Student: The target is a GIY-YIG domain-containing protein: MKPTGTHNYFVYILTNKNKTVLYVGVTEDLKERLYYHQNPISEHNRIPFTTKYACYYLVYFERFEDVSQAIDREKQIKKWSRTKKESLINATNPEWRFLNDEI

The starting minibinder is: LEGKWVQLGDLLVKPKKIGEREYEVTIKDLISGDEYKLNIAYKIDENGEPIPLMSLSPLDEKEAKKEDKEFEFPSEEEFKEIAKYFKALEEQ

Predicted starting complex, target first:
């Protein structure tokens, strides 16, 4: 029997305001990671993908206790077609509400 | 599957079809020298115009470990041009 831990790993999907761009990520701290996306360290003219397209809006996340499962899930989702990513989002968030304040 | 580089403005674009109206695209930016991959799809709006839909696709394990990218990603106008090119390919 495995001891139950309090490890939290999240696979998440961000979008821009017009919902035309998707970003899939994995993190141990979803709230901190969203803040980073909105406030990246800028040392030169290059900017992160999520900053360039204003992908700040959380539309989907999954929690895992196992980091390997979270990483495998992120890789799986990244390979999906746009349509399949949309189906995943639609299953739990059909209106694509921005979930940022609910975490 | 398309394996040919095509120049669209300041970008060299090499598409690989991965589905209906969807491509894994290797991009080489002629200004910055960056090379990276994006998943670019498109849908057709009510006026028949392509709307680009996109997500980041890491090149390999090394790229996947980076938190920040160091790439000069395409502008929205460049994405629209790529989507127009793909629509034209589908229609031929």
């Amino acid at each position: 029997m495995k001891p139950t831990g309090t490890h939290n790993y999240f696979v998440y999907i961000l979008t821009n305001k017009n919902k035309t761009v998707l970003y899939v990520g994995v993190t141990e701290d979803l709230k901190e990671r969203l803040y980073y996306h909105q406030n990246p360290i800028s040392e030169h003219n290059r900017i992160p993908f999520t900053t360039k397209y204003a992908c700040y809006y959380l539309v989907y996340f999954e929690r895992f206790e196992d980091v390997s499962q979270a990483i495998d899930r992120e890789k799986q989702i990244k390979k999906w077609s746009r349509t399949k990513k949309e189906s995943l989002i639609n299953a739990t968030n059909p209106e694509w509400r921005f979930l940022n304040d609910e975490i | 599957l398309e394996g040919k580089w095509v120049q669209l403005g300041d970008l060299l674009v090499k598409p690989k079809k991965i589905g209906e109206r969807e491509y894994e695209v290797t991009i080489k930016d002629l200004i910055s020298g960056d090379e990276y991959k994006l998943n670019i799809a498109y849908k057709i709006d009510e006026n028949g115009e392509p709307i680009p839909l996109m997500s980041l696709s890491p090149l390999d394990e090394k790229e996947a470990k980076k938190e920040d990218k160091e790439f000069e990603f395409p502008s929205e106008e460049e994405f629209k041009e790529i989507a127009k090119y793909f629509k034209a390919l589908e229609e031929q």

All structures and binding changes here are computed predictions, not measurements.

Does the first candidate, Lys65→Leu with Lys66→Glu, gain affinity?

Tutor: Yes, predicted affinity improves, so it becomes the template, the design we build on. Neither lysine has a steady contact, whereas Leu65 rests against target Lys75 and Glu66 grazes target Lys78. Binder Ala64 also meets Lys75, and Asp68 pairs with target Arg33. Removing positive charge near the target's lysines plausibly helps, though neither replacement can be credited alone.

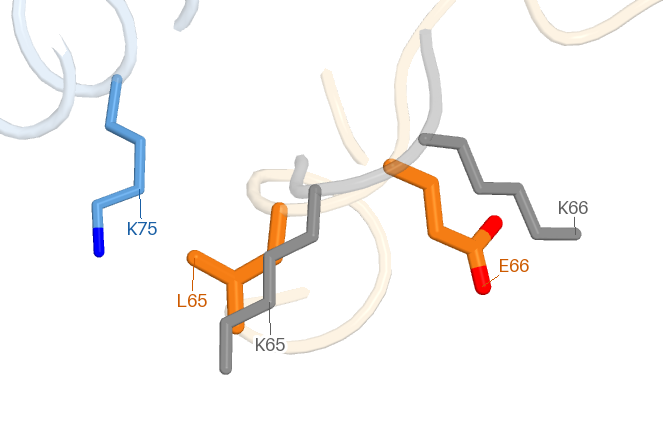
Lys65→Leu and Lys66→Glu near target Lys75, with the old binder laid onto the new pose, old side chains gray, new ones orange and target residues blue. Throughout, dashed lines are the polar contacts of just the one model drawn; the text follows the consensus of the predictions, so the two can differ.

Student: Is Phe73→Met deleterious to binding?

Tutor: Yes, severely so in the prediction. In the template's loop, Phe73 lies against target Phe49, Lys52 and Tyr53; with methionine, no reliable complex emerges. This aromatic patch may need a broad, rigid ring.

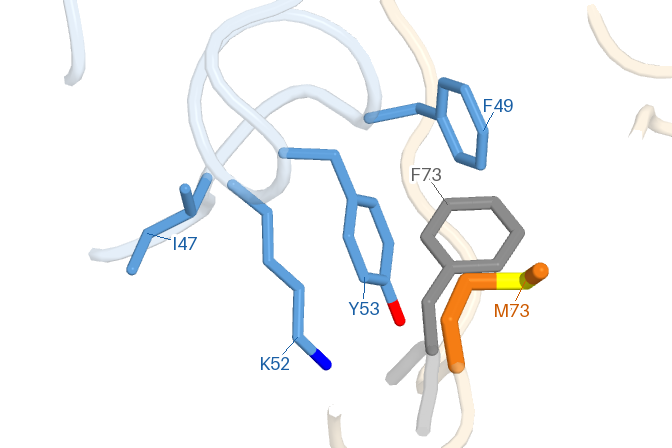
Phe73→Met beside target Ile47, Phe49, Lys52 and Tyr53.

Student: Does Glu78→Gln strengthen binding?

Tutor: No, predicted binding stays about the same, and the template stands. Neither side chain at this helix position steadily touches the target.

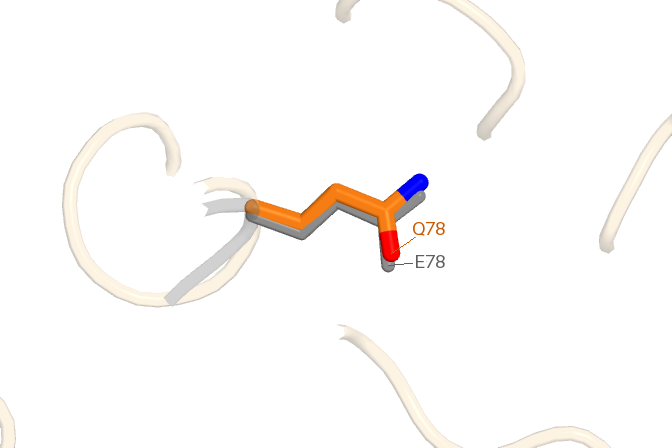
Glu78→Gln, with no target residue near enough to draw.

Student: Is binding lost with Ser55→Ala, Ala64→Val, Phe71→Leu and Phe73→Val?

Tutor: Yes, modelled binding declines sharply, and the binder's placement is uncertain. Alanine cannot make Ser55's hydrogen bond to target Lys85, and valine lacks Phe73's ring. Either could matter, as could the changes beside target Lys75 at position 64 and target Arg46 and Ile47 at 71.

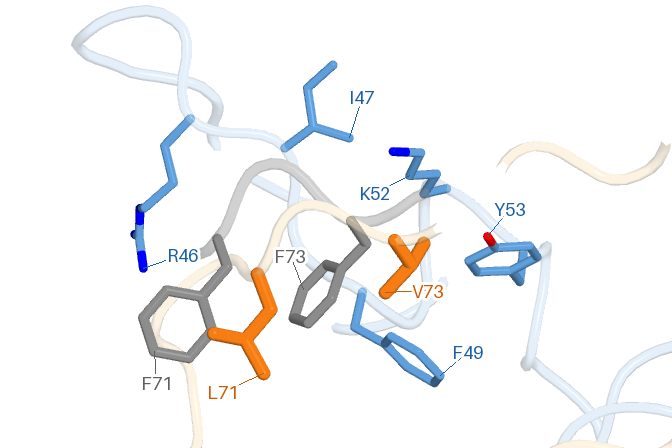
Phe73→Val and Phe71→Leu near target Arg46, Ile47, Phe49, Lys52 and Tyr53.

Student: Is the variant with Glu22→Ile and Leu65→Glu a stronger binder?

Tutor: No, it is predicted to be far weaker, with no dependable pose. Isoleucine cannot reproduce the hydrogen bonds from strand residue Glu22 to target Arg82 and Thr83, and glutamate may spoil Leu65's packing against target Lys75.

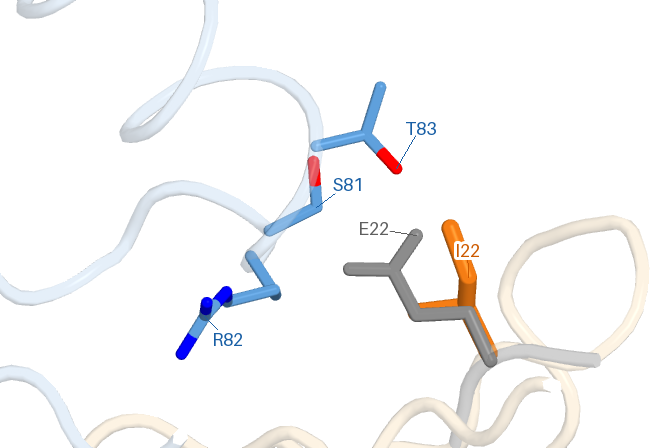
Glu22→Ile, laid onto the earlier pose, near target Ser81, Arg82 and Thr83.

Student: Were the binder to carry Glu67→Pro and Pro74→Gln, how would it fare?

Tutor: Likely worse than the template. Pro67 removes a negative charge near target Glu74 and meets target Tyr36, while Gln74 keeps the backbone bond to target Tyr53 and adds one to Lys52. Other contacts form too, but binder Glu22 loses target Thr83 and Met54 loses target Val21, which may outweigh the gains.

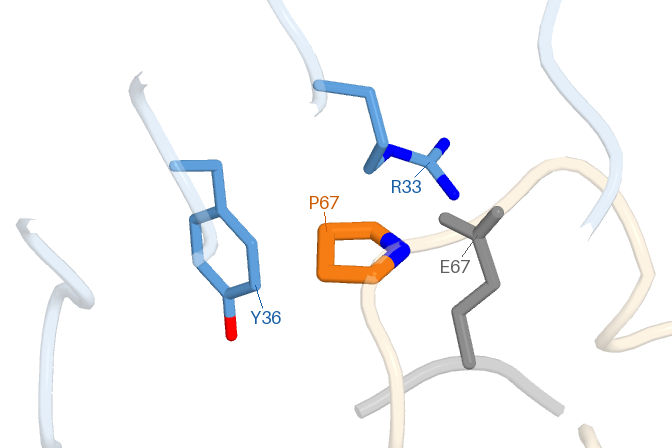
Glu67→Pro near target Arg33 and Tyr36, with the old binder laid onto the new pose.

Student: Do Phe79→Leu and Phe86→Leu bring a gain in affinity?

Tutor: Yes, computed affinity improves greatly, making this the template. Both sit in the binder's helix: position 79 touches target Tyr53 before and after, and 86 has no steady contact either way. The contacts don't explain the gain.

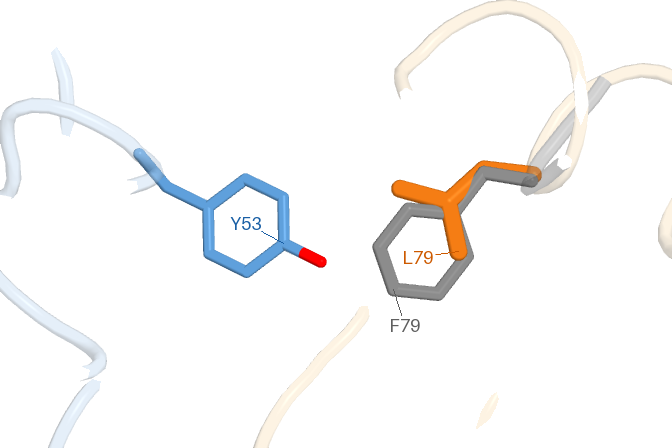
Phe79→Leu beside target Tyr53.

Student: Is Leu38→Phe with Glu72→Phe deleterious?

Tutor: Yes, strongly so in the model, which cannot place the binder with confidence. Loop residue Glu72 forms a salt bridge with target Arg46 that phenylalanine cannot make. Strand residue Leu38 only brushes target Phe49, though a ring there might crowd its surroundings.

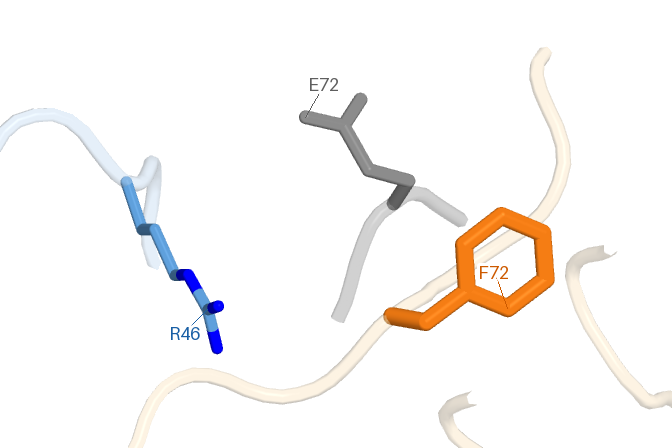
Glu72→Phe beside target Arg46.

Student: Do Glu22→Tyr and Asp34→Arg strengthen binding?

Tutor: No, predicted binding gets much weaker, without a convincing complex. The template's Glu22 hydrogen-bonds to target Ser81 and Thr83, and its Asp34 pairs with target Arg46. Arginine at 34 could turn that attraction into repulsion, but tyrosine may share the blame.

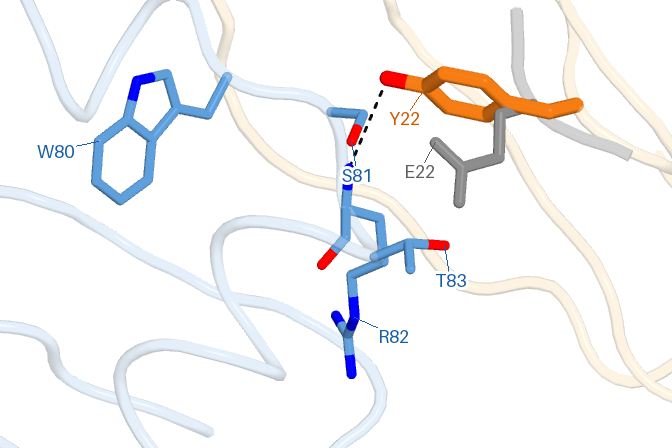
Glu22→Tyr near target Trp80, Ser81, Arg82 and Thr83.

Student: Is binding lost with Glu22→Asn, Asp34→Leu, Leu53→Gln and Asp68→Met?

Tutor: Yes, it is expected to decline steeply, and no pose is trustworthy. This candidate removes the aspartates that pair with target Arg46 and Arg33, shortens residue 22, and puts a polar group where Leu53 rests on target Thr20 and Arg82. Their separate costs are unknown.

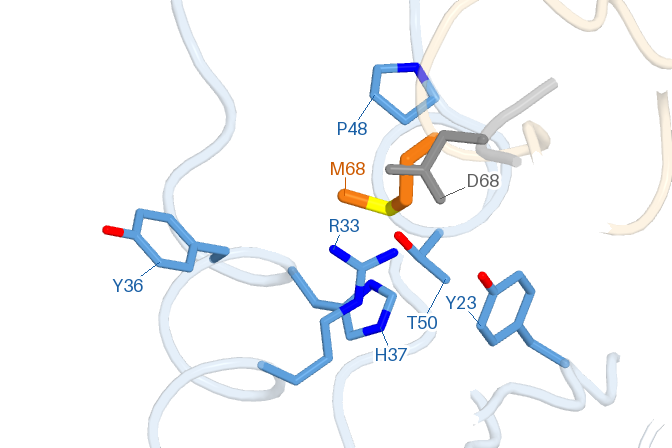
Asp68→Met near target Tyr23, Arg33, Tyr36 and His37.

Student: Is the Ser55→His variant a stronger binder?

Tutor: No, it is modelled as far weaker. Histidine keeps serine's contacts with target Leu22 and Lys85 and adds Arg82, but binder Ile18 loses target Ser81, and Glu22 shifts away from target Thr83. A bulky residue on this strand may disturb the neighboring fit.

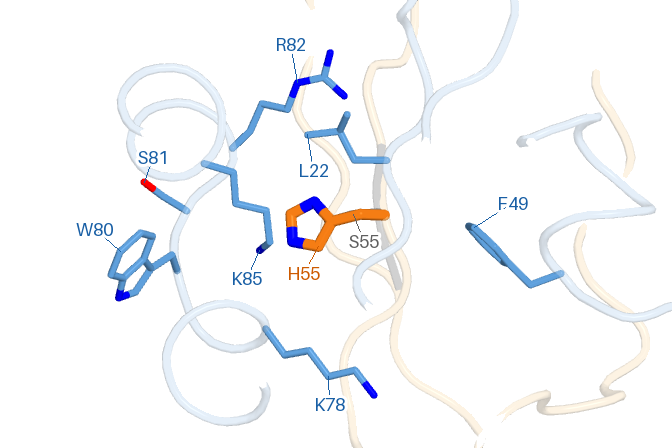
Ser55→His among target residues including Leu22, Arg82 and Lys85.

Student: How would a binder carrying Glu22→Ser fare against the template?

Tutor: Likely better, and the replacement is carried forward. Serine gives up the hydrogen bonds to target Ser81 and Thr83, only skimming Ser81 and Arg82, while binder Asn39 gains a bond to the backbone of target Lys78. Glutamate's bonds thus seem dispensable; a small residue may let the strands settle better.

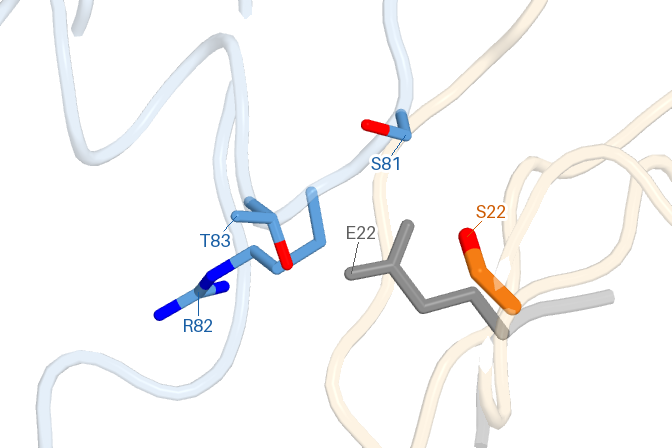
Glu22→Ser near target Ser81, Arg82 and Thr83.

Student: Is affinity gained with Ser22→Tyr, Leu56→Phe, Glu61→Ser and Lys69→Glu?

Tutor: No, predicted affinity drops greatly, leaving the complex ill-defined. Bulk returns at 22 and grows where Leu56 meets target Phe49. The replacements also remove Glu61's salt bridge to target Lys79 and reverse a charge near target Pro48. Any of these could contribute.

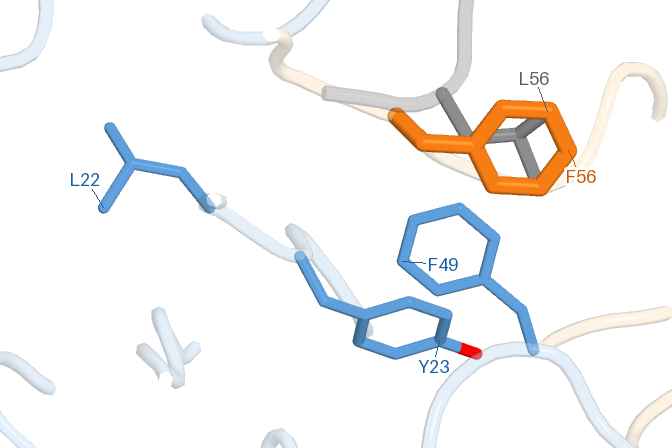
Leu56→Phe beside target Leu22, Tyr23 and Phe49.

Student: Are Ser32→Lys, Met54→Phe, Phe71→Tyr and Phe73→Trp deleterious together?

Tutor: No, they are predicted to be advantageous, and all enter the template. Trp73 keeps the aromatic patch, spreads onto target Ile47, Pro48 and Lys52, and hydrogen-bonds to Ile47's backbone. Tyr71 turns a glancing contact into a backbone pairing with Ile47. Phe54 retains methionine's contacts, and residue 32 still just grazes target Arg46. Binder Glu72 loses its salt bridge but meets target Asn45. The loop's wider grip may explain the gain, though no replacement is isolated.

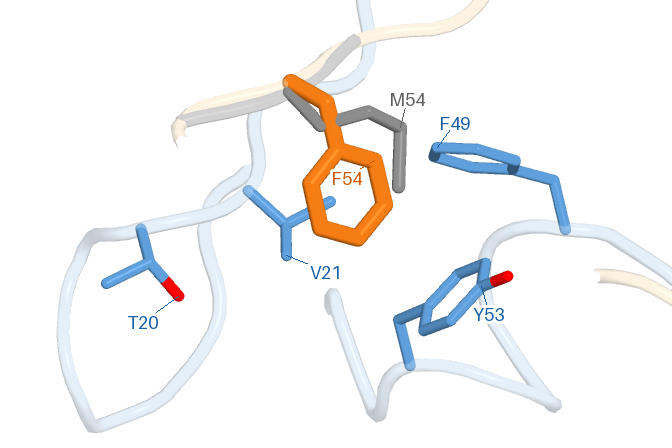
Met54→Phe beside target Thr20, Val21, Phe49 and Tyr53.

Student: Do Ile18→Ser, Ser55→Tyr, Asp68→Val and Tyr71→Phe strengthen binding?

Tutor: No, computed binding gets far weaker, with no credible pose. Tyrosine at 55 may crowd the site, as histidine seems to. Valine cannot pair with target Arg33, and the contacts of Ile18 with target Ser81 and Tyr71 with target Ile47 are also at risk.

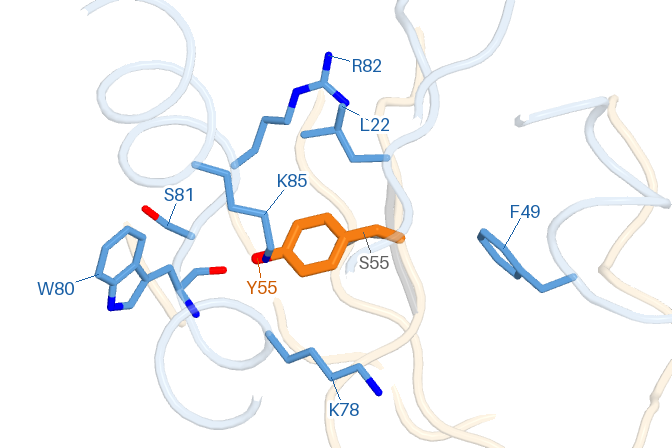
Ser55→Tyr, laid onto the earlier pose, near target Leu22, Arg82 and Lys85.

Student: Is binding lost with Ala64→Gln and Trp73→Tyr?

Tutor: Yes, predicted binding falls a long way. Tyr73 still covers target Phe49, Lys52 and Tyr53 but no longer reaches Ile47 or Pro48, and binder Tyr71 and Glu72 lose contacts too. That suggests tryptophan anchors the loop, although Gln64 also touches target Lys75 less than alanine does.

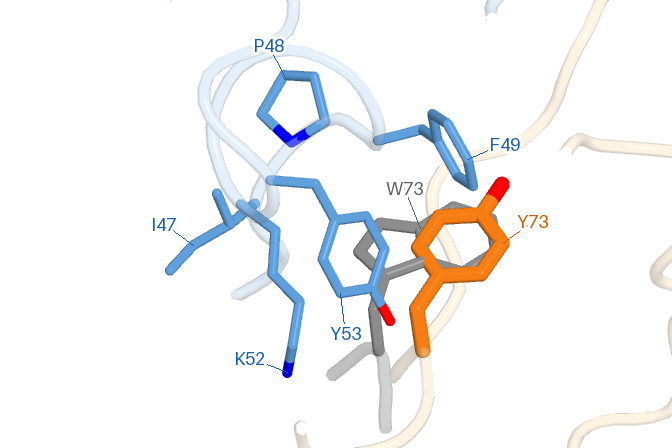
Trp73→Tyr beside target Ile47, Pro48, Phe49, Lys52 and Tyr53.

Student: Is the Asp34→Glu variant a stronger binder?

Tutor: No, it is expected to bind about as well, so Asp34 stays. Some loop contacts shift, but either acid forms the salt bridge with target Arg46, suggesting that charge matters more than length here.

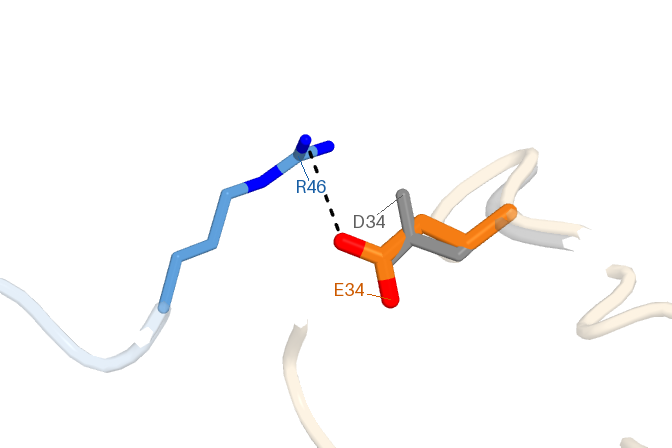
Asp34→Glu beside target Arg46.

Student: Which design comes out best overall?

Tutor: The current template, predicted to bind far better than the start. It carries Glu22→Ser, Ser32→Lys, Met54→Phe, Lys65→Leu, Lys66→Glu, Phe71→Tyr, Phe73→Trp, Phe79→Leu and Phe86→Leu.

Its sequence is: LEGKWVQLGDLLVKPKKIGERSYEVTIKDLIKGDEYKLNIAYKIDENGEPIPLFSLSPLDEKEALEEDKEYEWPSEEELKEIAKYLKALEEQ

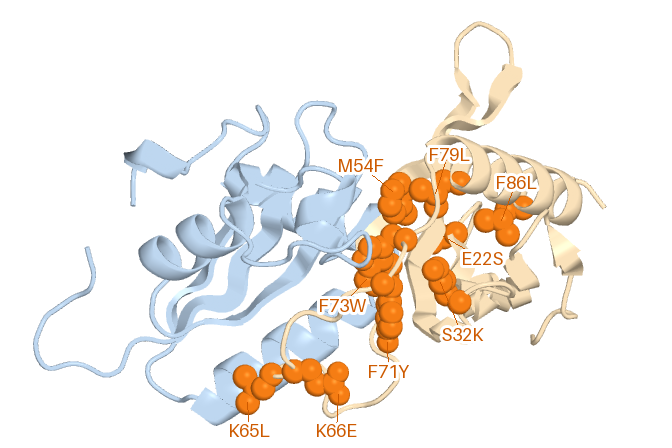
The final complex, with the target pale blue, the binder pale orange and side chains that differ from the start as orange spheres.

Student: What does this target want from a binder?

Tutor: The predictions favor a strand whose backbone pairs with target Thr20 and Leu22 through binder position 54, with hydrophobic side chains at 53, 54 and 56 and a small serine at 55. They favor a large aromatic at 73 over target Phe49 and Tyr53; in the best design this is tryptophan, which joins Tyr71 in holding target Ile47. Acids at binder 34 and 68 complement target Arg46 and Arg33. Serine suits 22, while Leu65 with Glu66, and Leu79 with Leu86, are favored as pairs.

The clearest things to avoid are bulk at 55 and losing the ring at 73. Large residues at 22 and removing the acids at 34 or 68 also look unfavorable, though that evidence comes mostly from combined replacements.